# Designing a nanobody against a PadR family regulator

The target is a PadR family transcriptional regulator from an unclassified Phenylobacterium, possibly just one domain of it.

Target sequence: MPEAIEIQLKKGALELCVLALLSHQDSYAYEIASRLADAIGMGEGTIYPLMRRLQGDGLVETYLVESPSGPPRKYYRLSESGRKTFEGQKDAWTSFSGAVDQIVFGGAE

The site spans helical residues of the target (including Y30, E44, Y48, P49 and R52), strand residues (including R73, K74 and Y76) and a loop carrying P71 and P72. It offers both nonpolar rings and charged side chains.

Starting nanobody: QVQLQESGGGLVQAGGSLRLSCAASGNILKDDDMGWYRQAPGKEREFVAAISDGGKTKYADSVKGRFTISRDNAKNTVYLQMNSLKPEDTAVYYCASYERGYWGQGTQVTVSS

Co-folded model of the target and the binder:
């Protein structure tokens, strides 16, 4: 029960987290999945479909990087539209999370 | 650890056909862009074909019209159907994951004249 509730809360912020990571540096999907697993416990089975949706929505672009020891690896970067969406989502999250905190913890003083 | 396993290679006469399979451990292929590469003795590994997670395909000029890449996400498998084989198609064929950046172990294809 608590684990299922925690997962639903994390999914609500997942796109914002991915866009935030890409706002700092271009990356490949496994690295993004690893960082989100470490930070918020989301597994890679959720990240790969999200990356496909972000690409289909035009929020990220992809390119291949040659590797000396393996096949070319697919990297992601924010598009111009993706950067604007990230900034809007960050602002919306700040307002939403503040409102939720006021309701959940308000009047406890 | 995720591994890619190629199979279906072998000896075939020129003009013949083979179908290669690439199976992955886990359920990761359904969201991955996948490719086939090949390496002949004394040569560098070269691109053969690619397929996106949505099914869009791309081919090297040397195999267009003869080879077909496909995927079956329910079986977590990518295929390479090779028709009208030529001696110059002789190579070790490798499956590749672009999202994860690694090769399979390879399967030998030998086309005799």
């Amino acid at each position: 029960m608590p684990e299922a509730i925690e997962i639903q809360l994390k999914k609500g912020a997942l796109e914002l987290c991915v866009l935030a990571l890409l706002s700092h540096q271009d990356s490949y999907a496994y690295e993004i999945a690893s960082r989100l697993a470490d930070a918020i416990g989301m597994g890679e089975g959720t990240i790969y479909p999200l990356m496909r949706r972000l690409q289909g929505d035009g929020l990220v672009e992809t390119y291949l990087v040659e590797s000396p020891s393996g096949p070319p690896r697919k990297y992601y970067r924010l598009s111009e539209s993706g950067r604007k969406t990230f900034e809007g989502q960050k602002d919306a999250w700040t307002s939403f999370s503040g409102a939720v905190d006021q309701i959940v913890f308000g009047g406890a003083e | 650890q995720v591994q890619l396993q190629e199979s279906g290679g072998g000896l075939v006469q020129a003009g013949g056909s083979l179908r290669l399979s690439c199976a992955a451990s886990g359920n990761i292929l359904k969201d991955d862009d996948m490719g086939w590469y090949r390496q002949a003795p004394g040569k560098e590994r070269e691109f053969v074909a690619a397929i996106s997670d949505g099914g869009k395909t791309k081919y090297a000029d040397s195999v267009k019209g003869r080879f077909t890449i496909s995927r079956d996400n329910a079986k977590n498998t990518v295929y390479l159907q090779m028709n009208s084989l030529k001696p110059e198609d002789t190579a070790v064929y490798y499956c590749a994951s672009y999202e994860r950046g690694y090769w399979g172990q390879g399967t030998q294809v030998t086309v005799s004249s």

Numbering is sequential along each chain. Every edit is to the binder, and target residues are labelled as such. Each variant is compared with the parent sequence, the best design up to that point. All structures and outcomes here are model predictions, untested by experiment.

## Variant 1: D32L, A96L, E99Q

D32 in CDR1 has no steady contact. In CDR3, A96 touches target P71, while E99 meets target Y48 and Y76 and forms salt bridges with target R52 and K74. What do two leucines and a neutral amide do?

Result: The combination is predicted to be very helpful and becomes the parent sequence. L32 reaches target Y48, and L96 rests on target P72. Q99 loses the salt bridges but gains a backbone hydrogen bond with target Y30. Better nonpolar packing may explain the gain, though no edit is isolated.

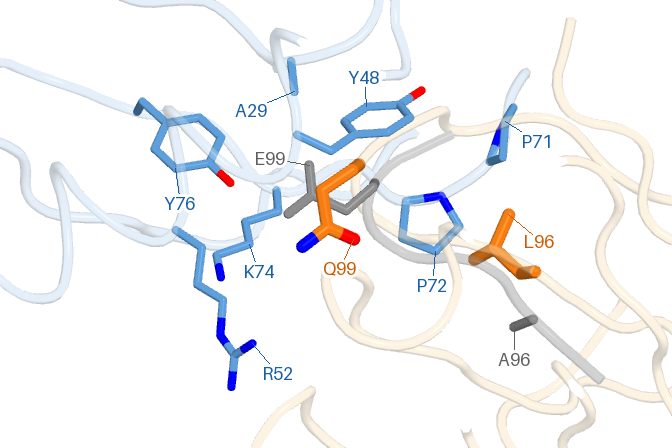
E99Q and A96L near target Y48, R52, P71, P72 and K74, with old side chains gray, new ones orange and target residues blue. The close-ups each come from a single predicted structure, whose polar contacts are dashed; the text goes by what most predictions agree on, which may be fewer bonds.

## Variant 2: D31F, L96A, Q99E, R100P

D31 in CDR1 pairs with target R52, L96 touches target P72, Q99 bonds to the backbone of target Y30, and R100 in CDR3 pairs with target E44. How does changing all four fare?

Result: It is predicted to be very harmful. E99 pairs with target K74, but the other interactions just named disappear. Proline may reshape CDR3, although the blame cannot be divided.

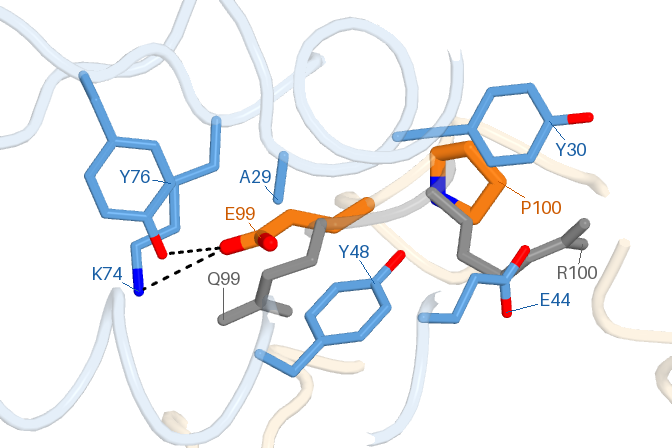
Q99E and R100P near target Y30, E44, Y48 and K74.

## Variant 3: D33I, L96Y

D33 in CDR1 forms a salt bridge with target K74, and L96 lies against target P72. Do isoleucine and tyrosine suit these places?

Result: The pair is predicted to be very harmful, and the binder cannot be placed reliably. Isoleucine cannot balance the lysine's charge, and tyrosine may crowd the target's proline loop.

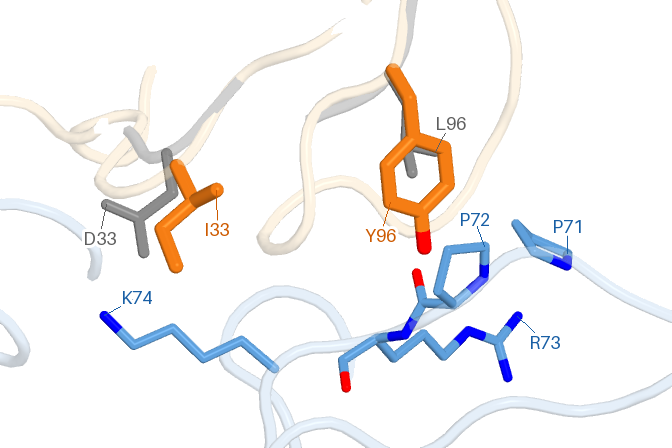
D33I and L96Y overlaid on the parent's pose, near target P71, P72, R73 and K74.

## Variant 4: K30L, D33L, Y102P

K30 in CDR1 grazes target R52, D33 pairs with target K74, and Y102 in CDR3 brushes target P71. What if all three turn nonpolar?

Result: A very harmful effect is predicted, with no dependable model of the complex. Losing the aspartate or constraining CDR3 with proline could be responsible.

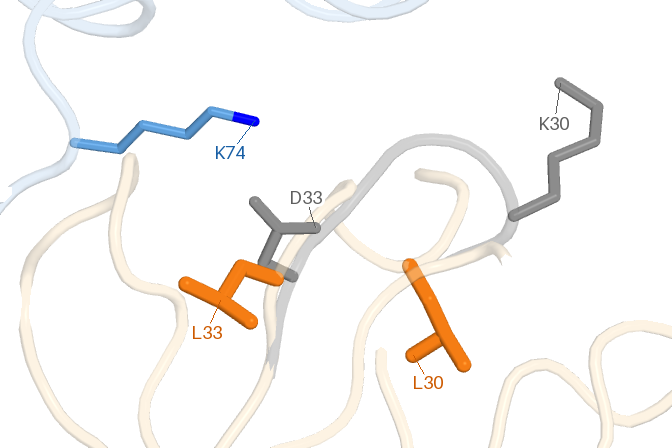
D33L and K30L overlaid on the parent's pose, with target K74.

## Variant 5: D31P, Y102F

D31 lies on target Y48 and P49 and pairs with target R52, while Y102 only skims target P71. What follows from adding a proline and removing a hydroxyl?

Result: These edits are predicted to be very harmful and leave the binding position uncertain. Proline is the likelier cause, since it removes a charge and restricts the CDR1 backbone.

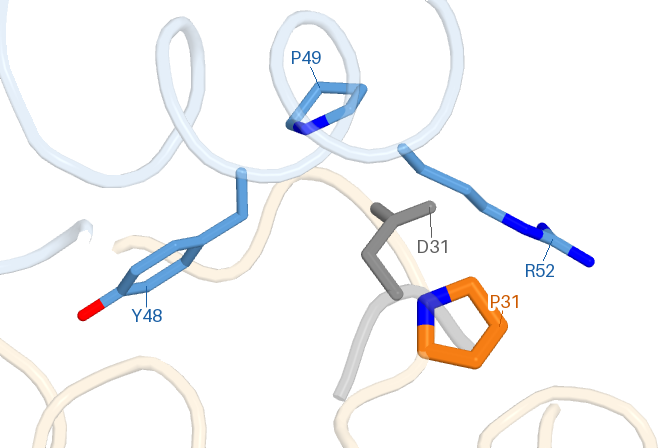
D31P overlaid on the parent's pose, near target Y48, P49 and R52.

## Variant 6: D31Y, R100I

Both D31 and R100 touch target Y48, and they form salt bridges with target R52 and E44, respectively. What happens when uncharged side chains replace them?

Result: The exchange is predicted to be helpful, and this becomes the parent sequence. Y31 lies on target Y48 and P49, and I100 also meets target Y48. Covering these rings may be worth more than the two lost salt bridges, since water competes for exposed charges.

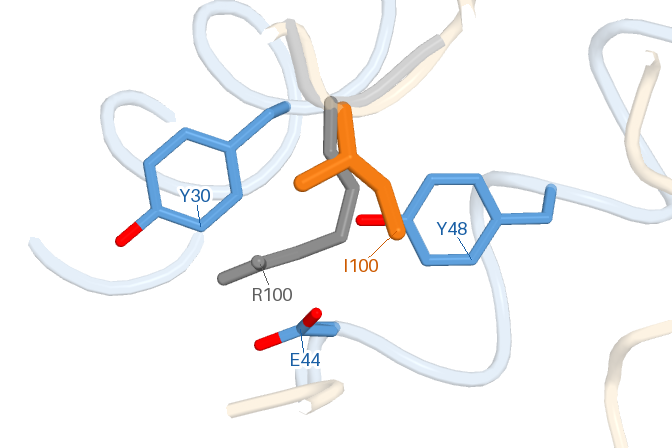
R100I near target Y30, E44 and Y48.

## Variant 7: D33F, Y98D, G101W

D33 pairs with target K74. In CDR3, Y98 rests on target L64 and P72, and G101 makes a backbone hydrogen bond to target R73. Can charge and bulk be redistributed?

Result: The variant is predicted to be very harmful, and no reliable arrangement emerges. The lost salt bridge, the lost tyrosine ring and crowding at the former glycine are all plausible causes.

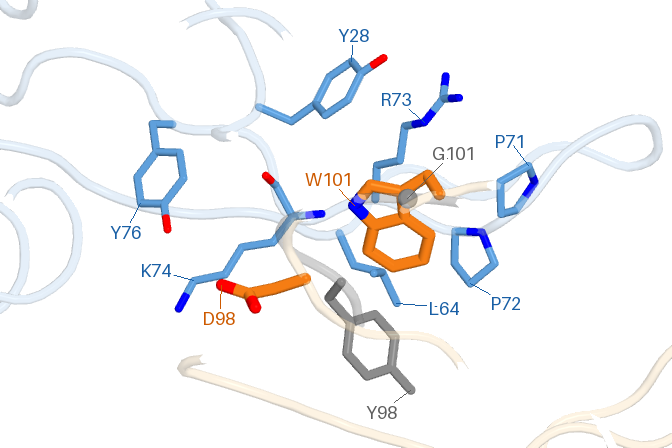
G101W and Y98D overlaid on the parent's pose, near target L64, P72, R73 and K74.

## Variant 8: Y98K, Q99P, I100Y

Y98 bonds to the backbone of target K74, Q99 to that of target A29 and Y30, and I100 touches target Y48. How does rewriting this CDR3 stretch fare?

Result: It is predicted to be very harmful, with no trustworthy placement. Proline cannot donate a backbone hydrogen bond, and lysine may be repelled by the basic target residues nearby.

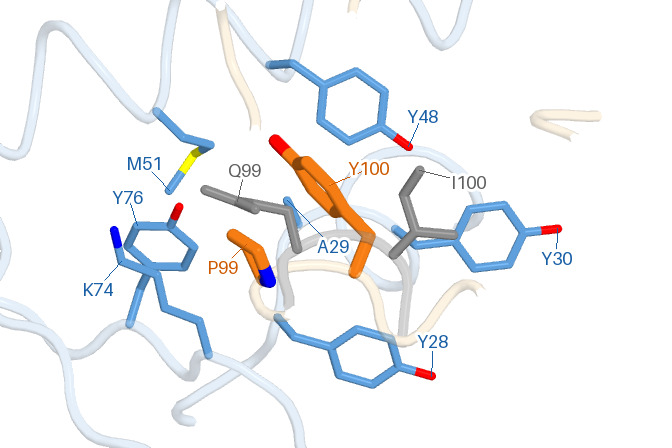
Q99P and I100Y overlaid on the parent's pose, near target A29, Y30, Y48 and K74.

## Variant 9: Y98E, Q99Y

Y98 contacts target L64 and P72, and Q99 fits against target A29 and Y48. What if the tyrosine moves along one place, leaving a glutamate behind?

Result: The shift is predicted to be very harmful, and the complex is unresolved. Glutamate probably covers the nonpolar patch poorly, and a ring may not fit at 99.

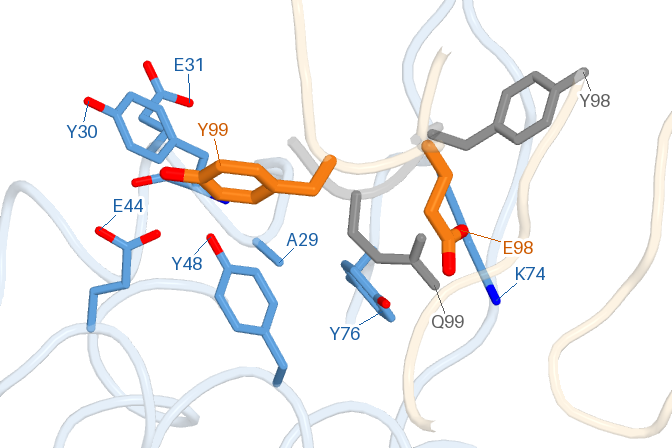
Q99Y and Y98E overlaid on the parent's pose, near target A29, Y30, Y48 and K74.

## Variant 10: L96F, Y98D

L96 and Y98 both lean on target P72. What comes of enlarging one and making the other small and acidic?

Result: Together they are predicted to be very harmful. F96 moves to target P71. D98 keeps the backbone bond with target K74 but leaves target P72, as does binder W103. Uncovering that proline may be the cost.

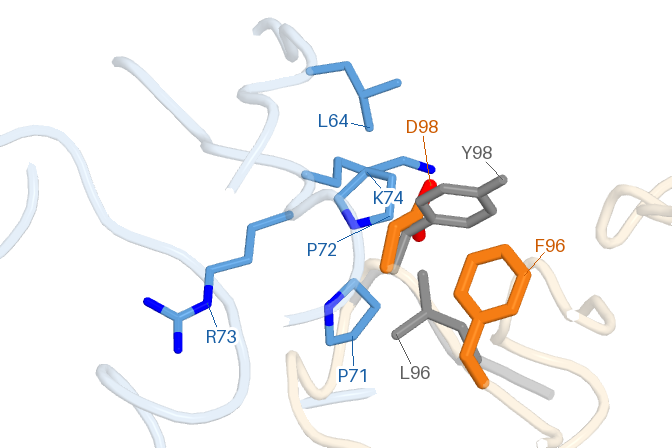
Y98D and L96F near target L64, P71, P72 and K74.

## Variant 11: D33T, I100L

D33 pairs with target K74, and I100 sits against target Y48. How do a neutral polar residue and an isomer compare?

Result: They are predicted to be very harmful. L100 still meets target Y48, but T33 scarcely reaches target K74, and binder G101 loses its bond to target R73. The missing charge is a likely factor, though leucine may contribute.

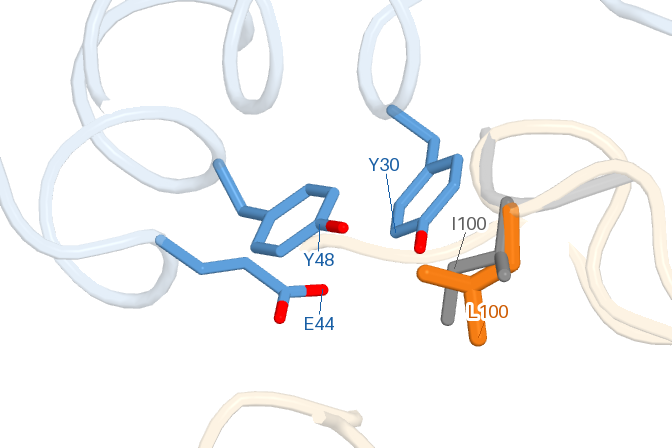
I100L near target Y30, E44 and Y48.

## Variant 12: L32I, Y102F

L32 touches target Y48, and Y102 grazes target P71. Do close chemical relatives make a difference?

Result: The pair is predicted to be harmless but no improvement, so the parent sequence stays. I32 retains target Y48 and F102 meets target Y30, while binder I100 leaves target Y48. This tolerance also points to proline as the problem in variant 5.

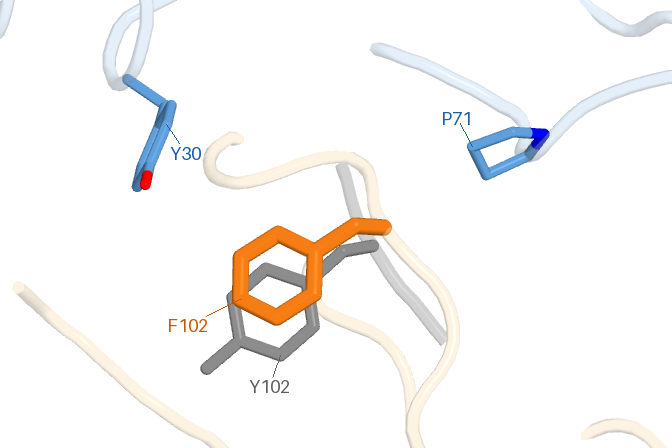
Y102F near target Y30 and P71.

## Variant 13: Y31I, I100L

Y31 covers target Y48 and P49, and I100 also contacts target Y48. Will other hydrophobic shapes serve?

Result: A very harmful change is predicted. Both new residues keep these partners, and I31 adds target R52, so the contacts do not explain it. Shape may matter, and I100L, shared with variant 11, remains a suspect.

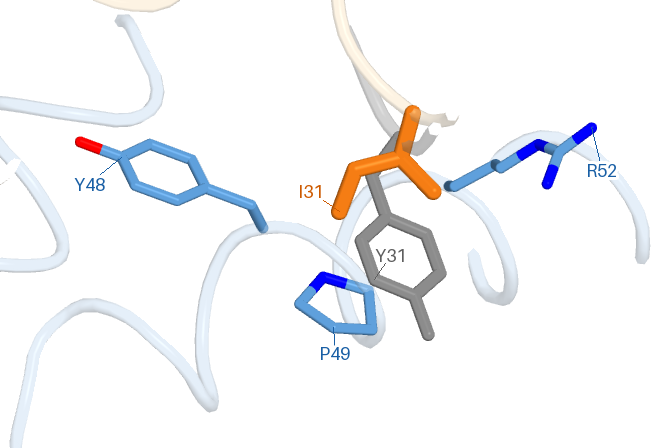
Y31I near target Y48, P49 and R52.

## Variant 14: D33G, L96N, I100N

D33, L96 and I100 engage target K74, P72 and Y48, respectively. What do glycine and two asparagines do here?

Result: They are predicted to be very harmful. G33 has no steady partner, N100 leaves target Y48, and binder Q99 loses its backbone bond with target Y30. A new hydrogen bond from N96 to the backbone of target P72 apparently cannot compensate.

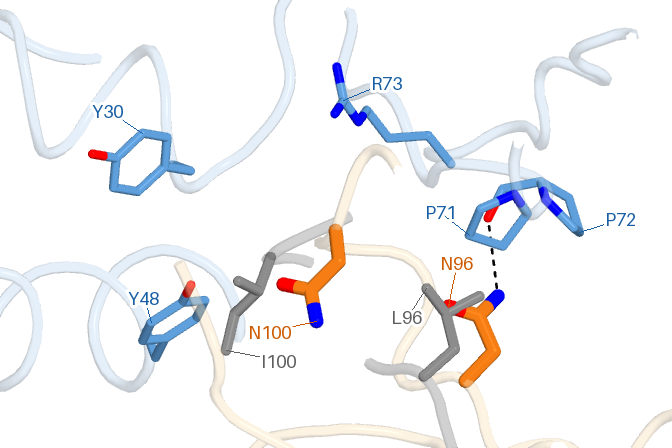
L96N and I100N near target Y48, P71, P72 and R73.

## Variant 15: K30E, L96A, I100M

K30 makes a backbone hydrogen bond to target R52, L96 touches target P72, and I100 touches target Y48. What does a charge reversal with two nonpolar swaps bring?

Result: The set is predicted to be harmless, with no net gain, and is not kept. E30 adds a salt bridge with target R52, A96 shifts to target P71, and M100 stays on target Y48. The new ion pair may offset the lost bond between binder G101 and target R73.

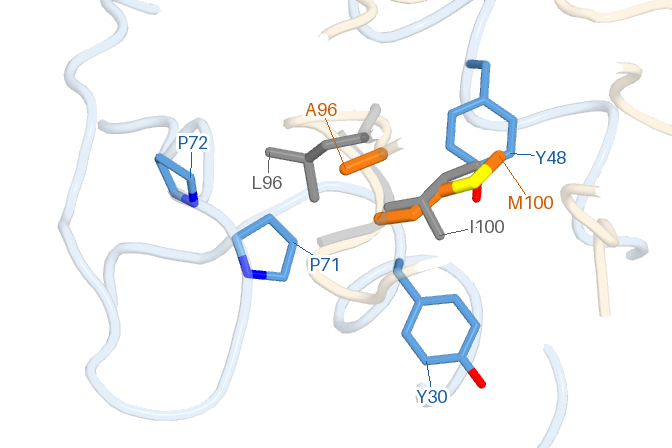
I100M and L96A near target Y48, P71 and P72.

## Variant 16: I28F, I100V, G101V

I28 in CDR1 and I100 both contact target Y48, and G101 bonds to target R73. How does resizing all three fare?

Result: It is predicted to be very harmful. F28 and V101 find extra neighbors, but V100 hardly reaches target Y48, and the backbone bond at 101 disappears. The loop may need glycine's flexibility there.

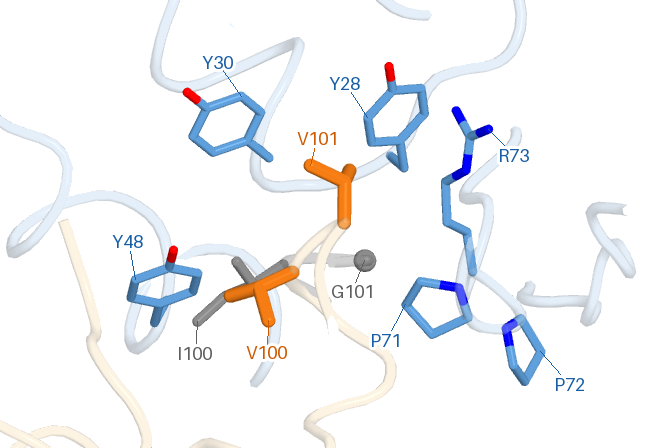
G101V and I100V near target Y28, Y30, Y48 and R73.

## Variant 17: K30E, M34I, K56R, Q99E

K30 bonds through its backbone to target R52, and Q99 lies against target A29, Y30 and Y48. M34 in CDR1 and K56 in CDR2 have no steady contacts. What do two acids and two conservative swaps do?

Result: The group is predicted to be helpful and becomes the parent sequence. E99 forms salt bridges with target R52 and K74 while keeping the backbone bond with target Y30, which it lacks in variant 2. Binder D33 also picks up target R52. E30, I34 and R56 make no steady contacts. Better charge matching is a plausible reason, though no single edit can be credited.

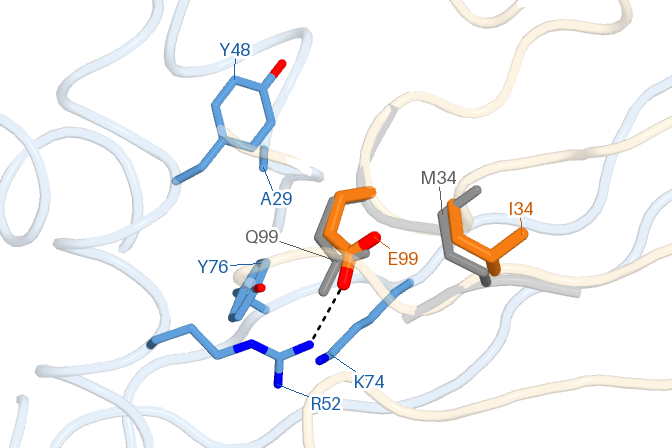
Q99E and M34I near target A29, Y48, R52 and K74.

## Variant 18: L32D, I100R

L32 rests on target Y48, and I100 on target Y30 and Y48. What if both return to their original charged residues?

Result: The reversal is predicted to be very harmful. R100 regains its salt bridge with target E44, but D32 has no steady partner, and binder E99 loses its backbone bond with target Y30. Reduced nonpolar cover on target Y48 is a likely cause.

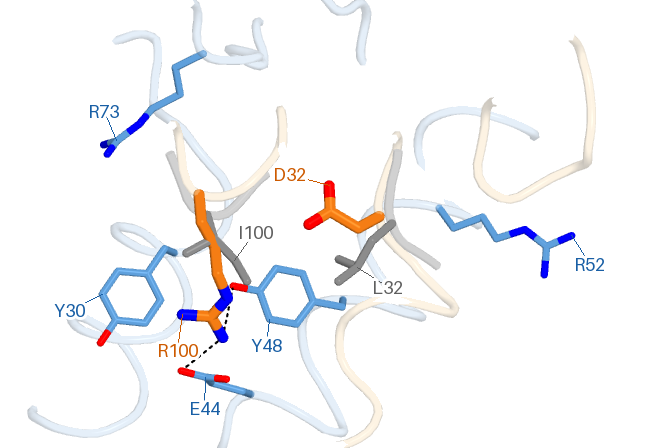
I100R and L32D near target Y30, E44, Y48 and R52.

## The final design

Variant 17 is the best overall, with a confidently modelled interface and a large predicted improvement over the start. It carries K30E, D31Y, D32L, M34I, K56R, A96L and R100I, with position 99 back at glutamate.

Final sequence: QVQLQESGGGLVQAGGSLRLSCAASGNILEYLDIGWYRQAPGKEREFVAAISDGGRTKYADSVKGRFTISRDNAKNTVYLQMNSLKPEDTAVYYCLSYEIGYWGQGTQVTVSS

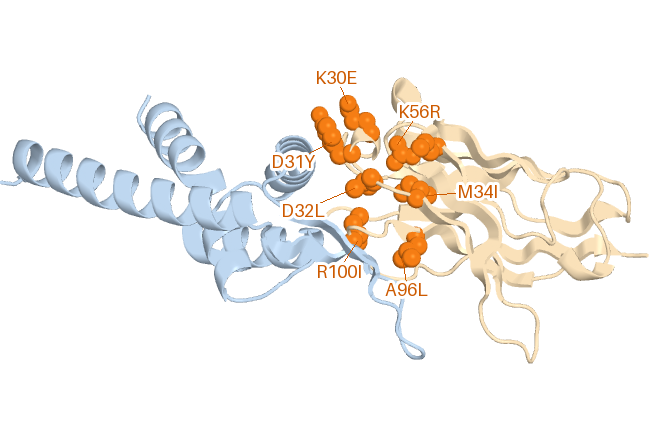
The final complex, with the target pale blue, the binder pale orange and side chains that differ from the start as orange spheres.

## What this target wants from a binder

The predictions favor nonpolar cover around target Y48, supplied by binder I28, Y31, L32 and I100. Isoleucine at 32 and methionine at 100 appear tolerable. Against the target's proline loop they favor L96, Y98 and framework W103, with alanine at 96 acceptable in one combination.

For target R52 and K74, they favor acids: D33 and E99 reach both, and D53 in CDR2 pairs with target R52. Backbone hydrogen bonds from binder positions 98, 99 and 101 appear to hold CDR3 in place.

The predictions argue against replacing D33, Y98 or G101, introducing proline into CDR1 or CDR3, placing an aromatic ring at 96, or using leucine at 100. Because every variant combines edits, these are patterns across variants, and the effect of each edit alone remains uncertain.